The target is a bacterial nucleotidyltransferase domain-containing protein.

Target sequence: MAFQLEKITALAELYGTTRLYLFGSALDNPDEARDIDLACDGISGWKLYELAARLENELNIPFDVVPLSPPNKFTRLIEQRGRRLL

Starting minibinder: GSSSEEEIRIKRRLAYFKRKLKRVKPRIKALKKLIAKLKKSGGSPDIKEFIEAKEAQLFMLKYIKKRLEKKIAALE

Modelled complex:
Amino acid sequence: MAFQLEKITALAELYGTTRLYLFGSALDNPDEARDIDLACDGISGWKLYELAARLENELNIPFDVVPLSPPNKFTRLIEQRGRRLL
Amino acid sequence: GSSSEEEIRIKRRLAYFKRKLKRVKPRIKALKKLIAKLKKSGGSPDIKEFIEAKEAQLFMLKYIKKRLEKKIAALE
Repeated sequence: MAFQLEKITALAELYGTTRLYLFGSALDNPDEARDIDLACDGISGWKLYELAARLENELNIPFDVVPLSPPNKFTRLIEQRGRRLL
Repeated sequence: GSSSEEEIRIKRRLAYFKRKLKRVKPRIKALKKLIAKLKKSGGSPDIKEFIEAKEAQLFMLKYIKKRLEKKIAALE
């Protein structure tokens, strides 16, 4: 999982991501996770889904990529409980 | 693009979001089941803290599900 996090971060940066958080089961149970959940800022619209598809293709695991904007209860939980990658 | 090209793009986006929705639903169901089981285990501080973390995860998955449902509705 650690080497995958470096590749995830590099690809997200390439797409223009300014903040990136890992959350969900990959955070709590990295050896058993079947999905990787990411929250990001700095990209929007179809770029979010393009990043998710690129990550899925490169790493052969399902990704969920969701925005950190606008601020709401979800983004505050991510900032409190997630692992910041970027 | 042409009208036909736009229809192909919409169809692909719908298929993508529907696949994601299909994956997130069982994750929500499994997590609800785990939380219910943990609540029966008793009230040690470690168990209560673990339940709180799992409930936050459930909220986040429900948020993802809601977002996917909105995207699908906007395209249909």

All structures and outcomes here come from computer prediction, not measurement, and real binding may differ.

What does R67N, in the binder's second helix, do to the starting design? Computed binding goes down sharply. The binder's Arg67 hydrogen-bonds to target Tyr49 and rests against target Pro67, whereas with asparagine the binder cannot be placed reliably at all. The shorter side chain probably cannot span the gap. The starting design remains the incumbent, the best so far.

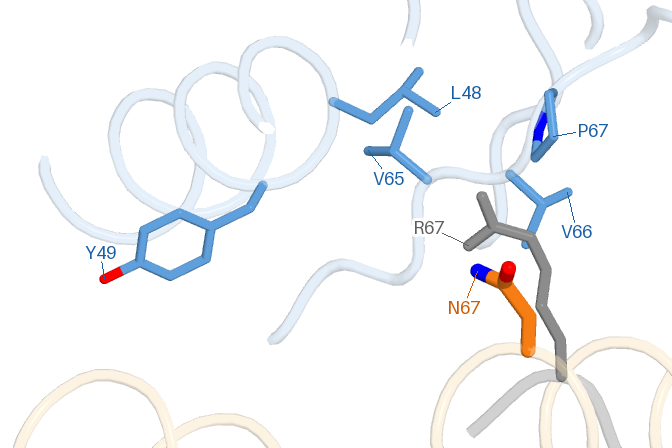
R67N beside target Tyr49, Val66 and Pro67, with the old side chain in gray, the new one in orange and target residues in blue. Here and below, any dashes link polar atoms that lie close in one sampled model; the description keeps to bonds found in a majority of the models.

How does Y16L, in the first helix, fare? It is expected to be a much weaker binder and is dropped. The binder's Tyr16 lies against Tyr49 on a target helix, while the leucine version finds no convincing binding position. Leucine is hydrophobic too, but it may be a poor substitute for a broad, flat ring against another aromatic.

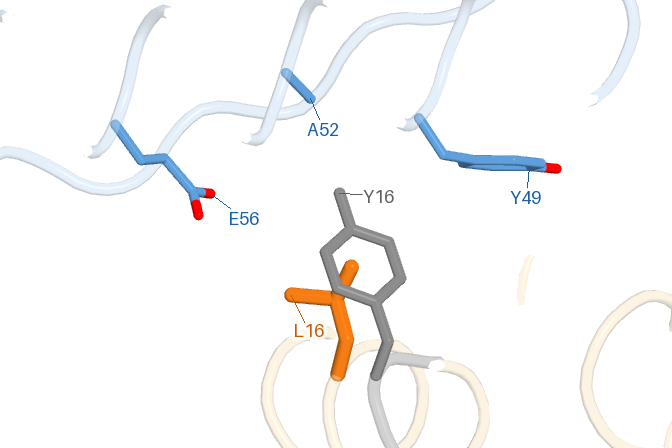
Y16L with target Tyr49, Ala52 and Glu56.

What about L68Y, in the second helix? This design comes out ahead in the prediction and becomes the incumbent. The binder's Leu68 has no lasting contact with the target, but tyrosine both leans on and hydrogen-bonds to Asp64 in a target strand. A ring tipped with a hydroxyl appears well suited to that exposed carboxylate.

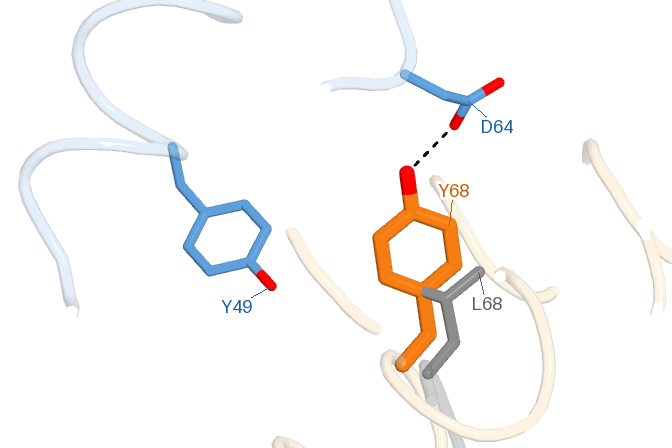
L68Y near target Tyr49 and Asp64.

What happens when F17L, R23N and Y63F arrive together? The design underperforms badly in silico, so none is adopted. In the first helix, Leu17 loses the phenylalanine's contact with target Trp46 and Tyr49, and Asn23 gives up the arginine's links to target Arg34, Asp35 and Pro62. In the second, Phe63 still touches target Phe74 but lacks the hydroxyl that bonded to target Asn72. The binder's Arg67 and Lys71 also let go of target Tyr49. With so much changing, no single edit can be blamed.

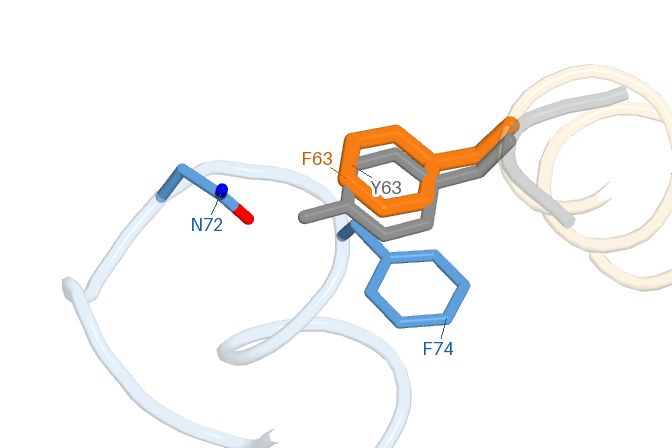
Y63F with target Asn72 and Phe74.

And Y63W on its own? It is predicted to improve binding, and the incumbent now carries both Trp63 and Tyr68. Tryptophan forfeits the tyrosine's hydrogen bond to target Asn72, keeps the contact with target Phe74 and extends to target Val66, which the binder's Arg67 stops touching. Covering more hydrophobic surface seems to be worth more here than that polar bond.

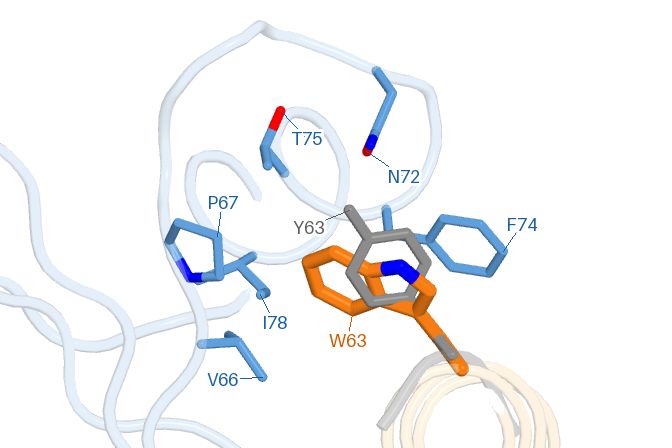
Y63W among target Val66, Pro67, Asn72 and Phe74.

Where do R13Q, A53T and M60R lead as a set? Computed binding falls steeply, and the incumbent stays. Before the edits, the binder's Arg13 lies on target Trp46, Ala53 only grazes target Arg81, and Met60 nestles among target Phe23, Phe74, Leu77 and Ile78. Afterward, no dependable complex is predicted. Putting a charge in that greasy pocket is a plausible cause, although the other edits may contribute.

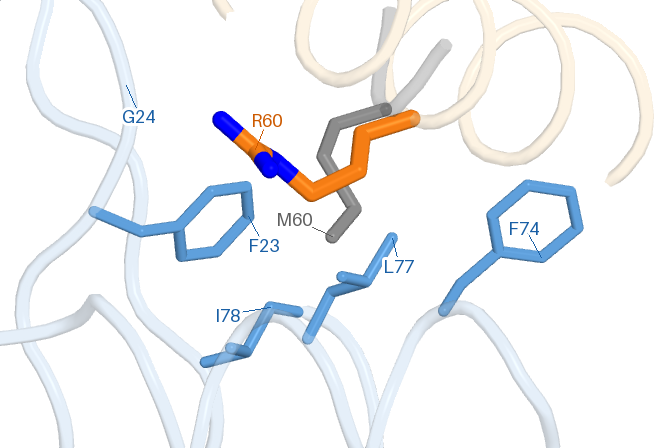
M60R with target Phe23, Phe74, Leu77 and Ile78.

How does the combination of R27Y, M60D and Y68N compare? It comes out far behind in the prediction and is discarded, with no trustworthy placement on the target. Tyrosine cannot supply the salt bridges that the binder's Arg27, in the first helix, makes with target Asp35, Asp37 and Asp64. Aspartate brings charge to the hydrophobic site of Met60, and asparagine removes the ring that lay on target Asp64. Any of these could be costly.

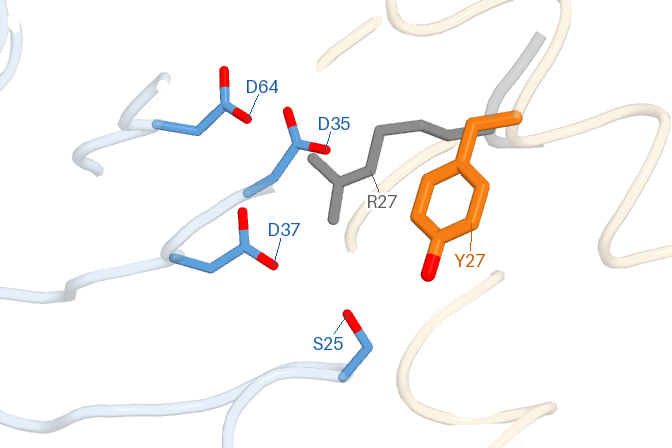
R27Y, with the variant laid onto the earlier design's pose, near target Asp35, Asp37 and Asp64.

What is the effect of E52A, in the second helix? It is predicted to impair binding, so the glutamate stays. Both old and new side chains merely brush target Arg81, and the binder's Ile64 even gains a contact with target Phe74, so the contacts do not explain the loss. Longer-range attraction between the glutamate and that arginine is one possibility.

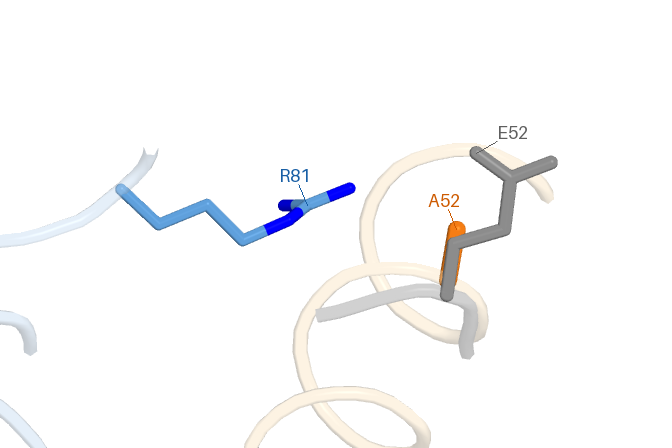
E52A next to target Arg81.

What follows from Y68H? The design is expected to be a far weaker binder and is set aside. Histidine keeps a hydrogen bond to target Asp64, but its smaller ring no longer rests on that residue. Salt bridges from the binder's Lys20 to target Asp64 and from its Arg27 to target Asp35 also disappear, though some contacts form elsewhere. The hydrogen bond alone does not appear to be enough.

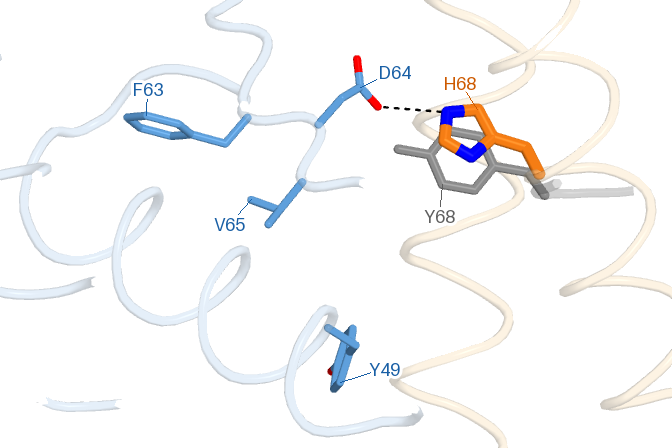
Y68H with target Tyr49, Phe63, Asp64 and Val65.

And Y68F at the same position? It too underperforms heavily in silico, leaving tyrosine in place. Without the hydroxyl, the ring leaves target Asp64 and settles against target Tyr49. Farther along the helix, the binder's Ala56, Gln57 and Phe59 lose contacts with target Arg81, Asp28 and Leu77, respectively. Taken with the histidine result, this suggests that the position needs tyrosine's ring and hydroxyl together.

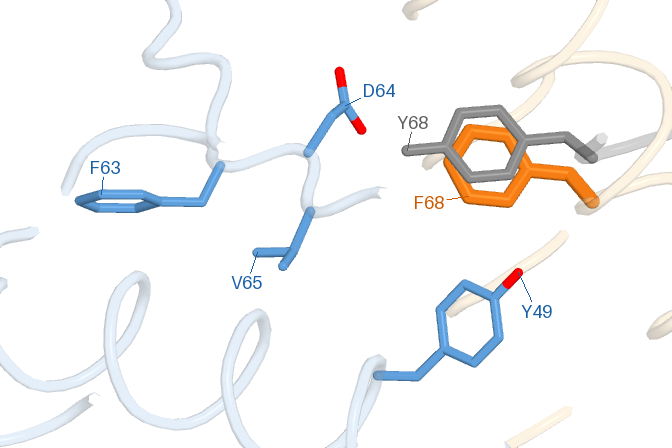
Y68F with target Tyr49, Phe63, Asp64 and Val65.

What do A56Q, Q57R and I64R, all in the second helix, do together? Computed binding goes down, and the incumbent holds. The new contacts look attractive: Gln56 hydrogen-bonds to target Arg81, which alanine only lay against, and Arg57 turns a hydrogen bond with target Asp28 into a salt bridge. Arg64 pairs with target Asp37 and Asp64, but loses the isoleucine's contact with target Val66. Meanwhile, the binder's Lys20 loses its bridge to target Asp64. The new arginine may compete for acids already served, though the edits cannot be separated.

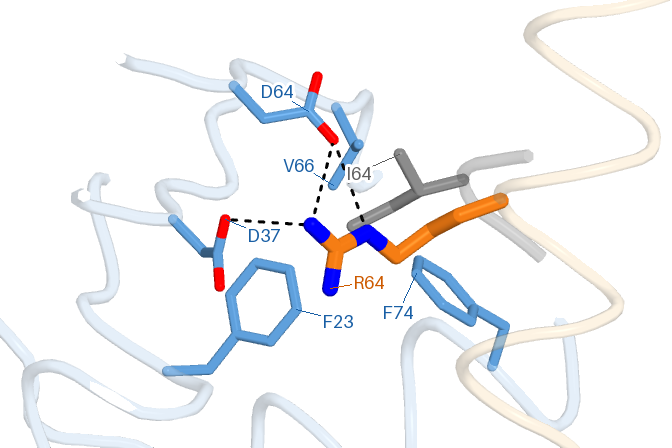
I64R among target Phe23, Asp37, Asp64, Val66 and Phe74.

How does R67Q turn out? It comes out behind in the prediction and is not kept. Glutamine maintains neither the arginine's hydrogen bond to target Tyr49 nor its contact with target Pro67, and the binder's Trp63 shifts from target Val66 toward Asn72. Since asparagine also sets the prediction back, arginine's length, and perhaps its charge, seems to matter here.

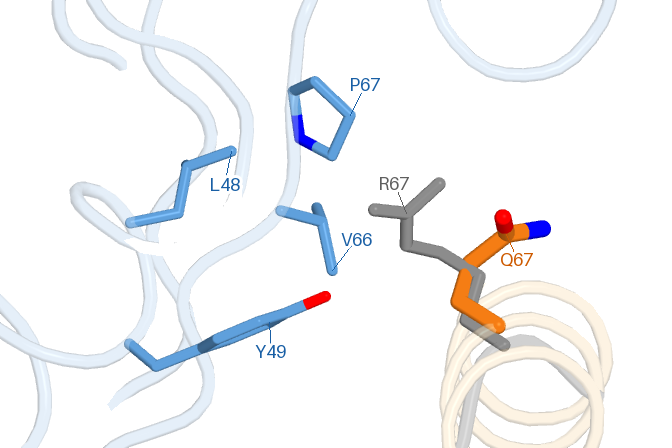
R67Q near target Leu48, Tyr49, Val66 and Pro67.

What comes of combining R23N, L31A and M60L? The design outperforms the incumbent in silico and replaces it, carrying all three edits forward. Leu60 occupies the same pocket as methionine, among target Phe23, Phe74, Leu77 and Ile78. Asn23 sheds the arginine's contacts, including its salt bridge to target Asp35, and binder position 31 has no stable contact before or after. The binder's Gln57 gains a hydrogen bond to the backbone of target Gly24. The less flexible leucine may suit the pocket, but the contacts do not show which edit helps.

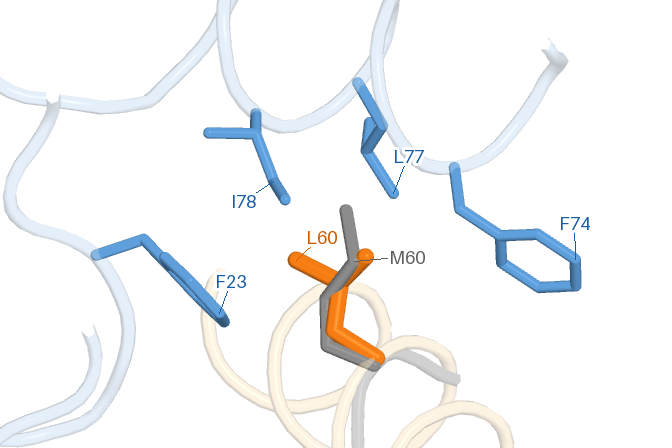
M60L with target Phe23, Phe74, Leu77 and Ile78.

What does E69Q, in the second helix, change? Computed binding stays about level, and the incumbent is retained. Neither glutamate nor glutamine engages the target, which probably explains why removing this charge matters little.

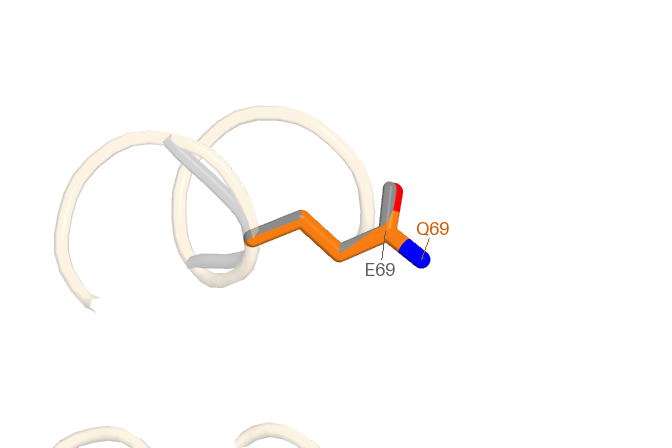
E69Q, with no target residue close enough to be drawn.

How do F17L, A53R and A56V perform as a group? They roughly tie with the incumbent in the prediction and are not carried forward. This time Leu17 preserves the phenylalanine's contacts with target Trp46 and Tyr49. Arg53 forms a salt bridge to target Asp28, whereas Val56 loses the alanine's close fit against target Leu77 and Arg81. Elsewhere, the binder's Glu52 pairs with target Arg81, while its Gln57 and Arg67 lose hydrogen bonds. Gains and losses may cancel.

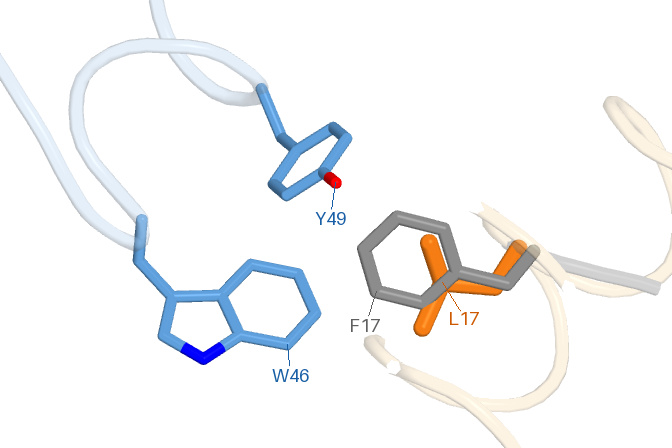
F17L beside target Trp46 and Tyr49.

What about R12E, a charge reversal in the first helix? It makes no clear difference in silico, so the incumbent stands. Neither side chain has a persistent partner on the target, and the position seems tolerant of either charge.

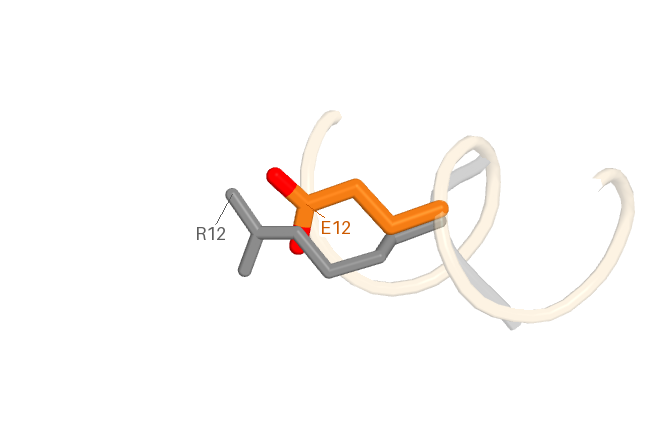
R12E, which has no target residue near enough to show.

Where does F59M, in the second helix, leave things? The design is expected to bind about as well, and the incumbent is unchanged. The binder's Phe59 spreads over target Lys73, Phe74 and Leu77. Methionine keeps only Phe74, while the binder's Ile64 picks up target Val66. A flexible hydrophobic side chain apparently suffices at this spot.

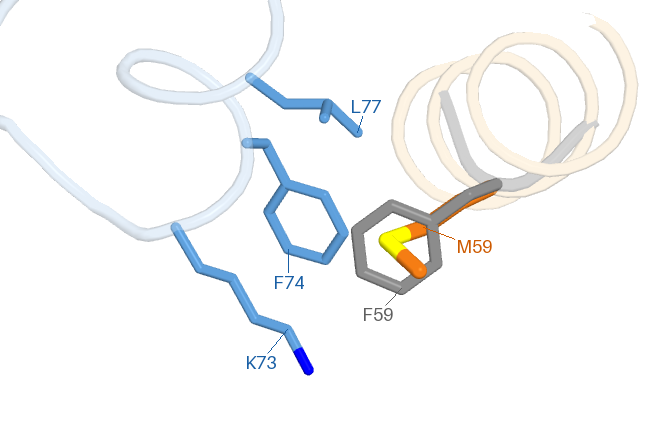
F59M with target Lys73, Phe74 and Leu77.

And what does Q57E do in the same helix? Computed binding is essentially unchanged, so glutamine stays. Glutamate loses the hydrogen bond to the backbone of target Gly24 but still lies against that residue and reaches target Ser25. The bond appears dispensable as long as the side chain remains against this loop.

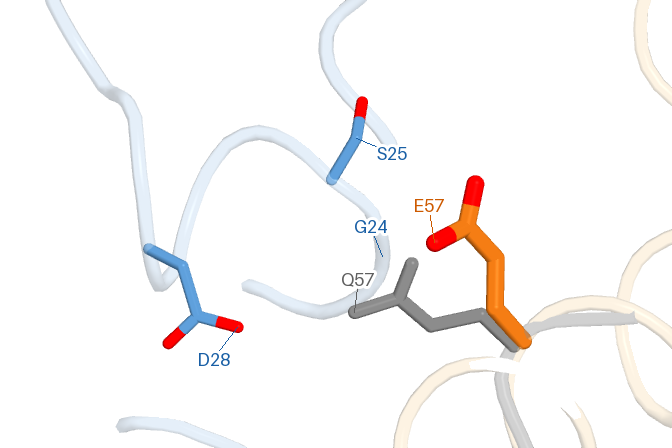
Q57E near target Gly24, Ser25 and Asp28.

The best design overall carries R23N, L31A, M60L, Y63W and Y68Y's tyrosine from the L68Y edit. It is expected to be a much stronger binder than the starting design, and its interface is predicted with confidence.

Final sequence: GSSSEEEIRIKRRLAYFKRKLKNVKPRIKAAKKLIAKLKKSGGSPDIKEFIEAKEAQLFLLKWIKKRYEKKIAALE

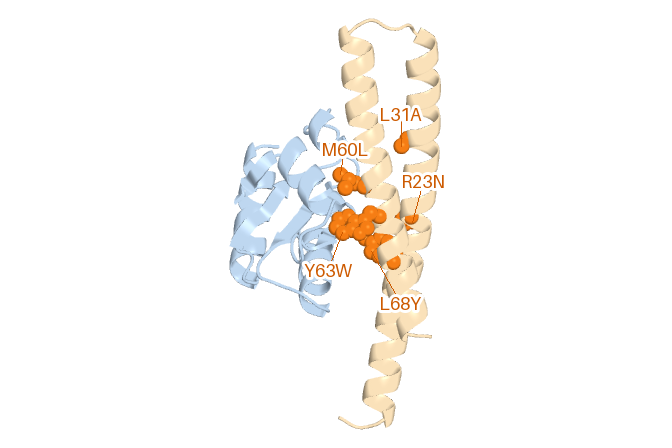
The whole final complex, with the target in pale blue, the binder in pale orange and side chains that differ from the start as orange spheres.

For the target's hydrophobic patch of Phe23, Val66, Phe74, Leu77 and Ile78, the predictions favor nonpolar side chains from the binder's second helix: leucine or methionine at 60, tryptophan at 63, and phenylalanine or methionine at 59, with Ile64 alongside. Around target Trp46, Tyr49 and Pro67, they favor the aromatic Tyr16 and the long Arg67, with phenylalanine or, in one combination, leucine at binder position 17. At target Asp64, they favor a tyrosine at binder position 68. The best model also meets the target's Asp35, Asp37, Glu56 and Asp64 with positive charge from the binder's Arg19, Lys20 and Arg27, although none of these is tested alone.

The predictions argue against shortening the binder's Arg67, trading Tyr16 for leucine, exchanging Tyr68 for histidine or phenylalanine, and replacing Glu52 with alanine. Charge at binder position 60 also looks best avoided, though it appears only alongside other edits. Binder positions 12, 57 and 69 tolerate the changes tried, and extra salt bridges do not by themselves guarantee better computed binding.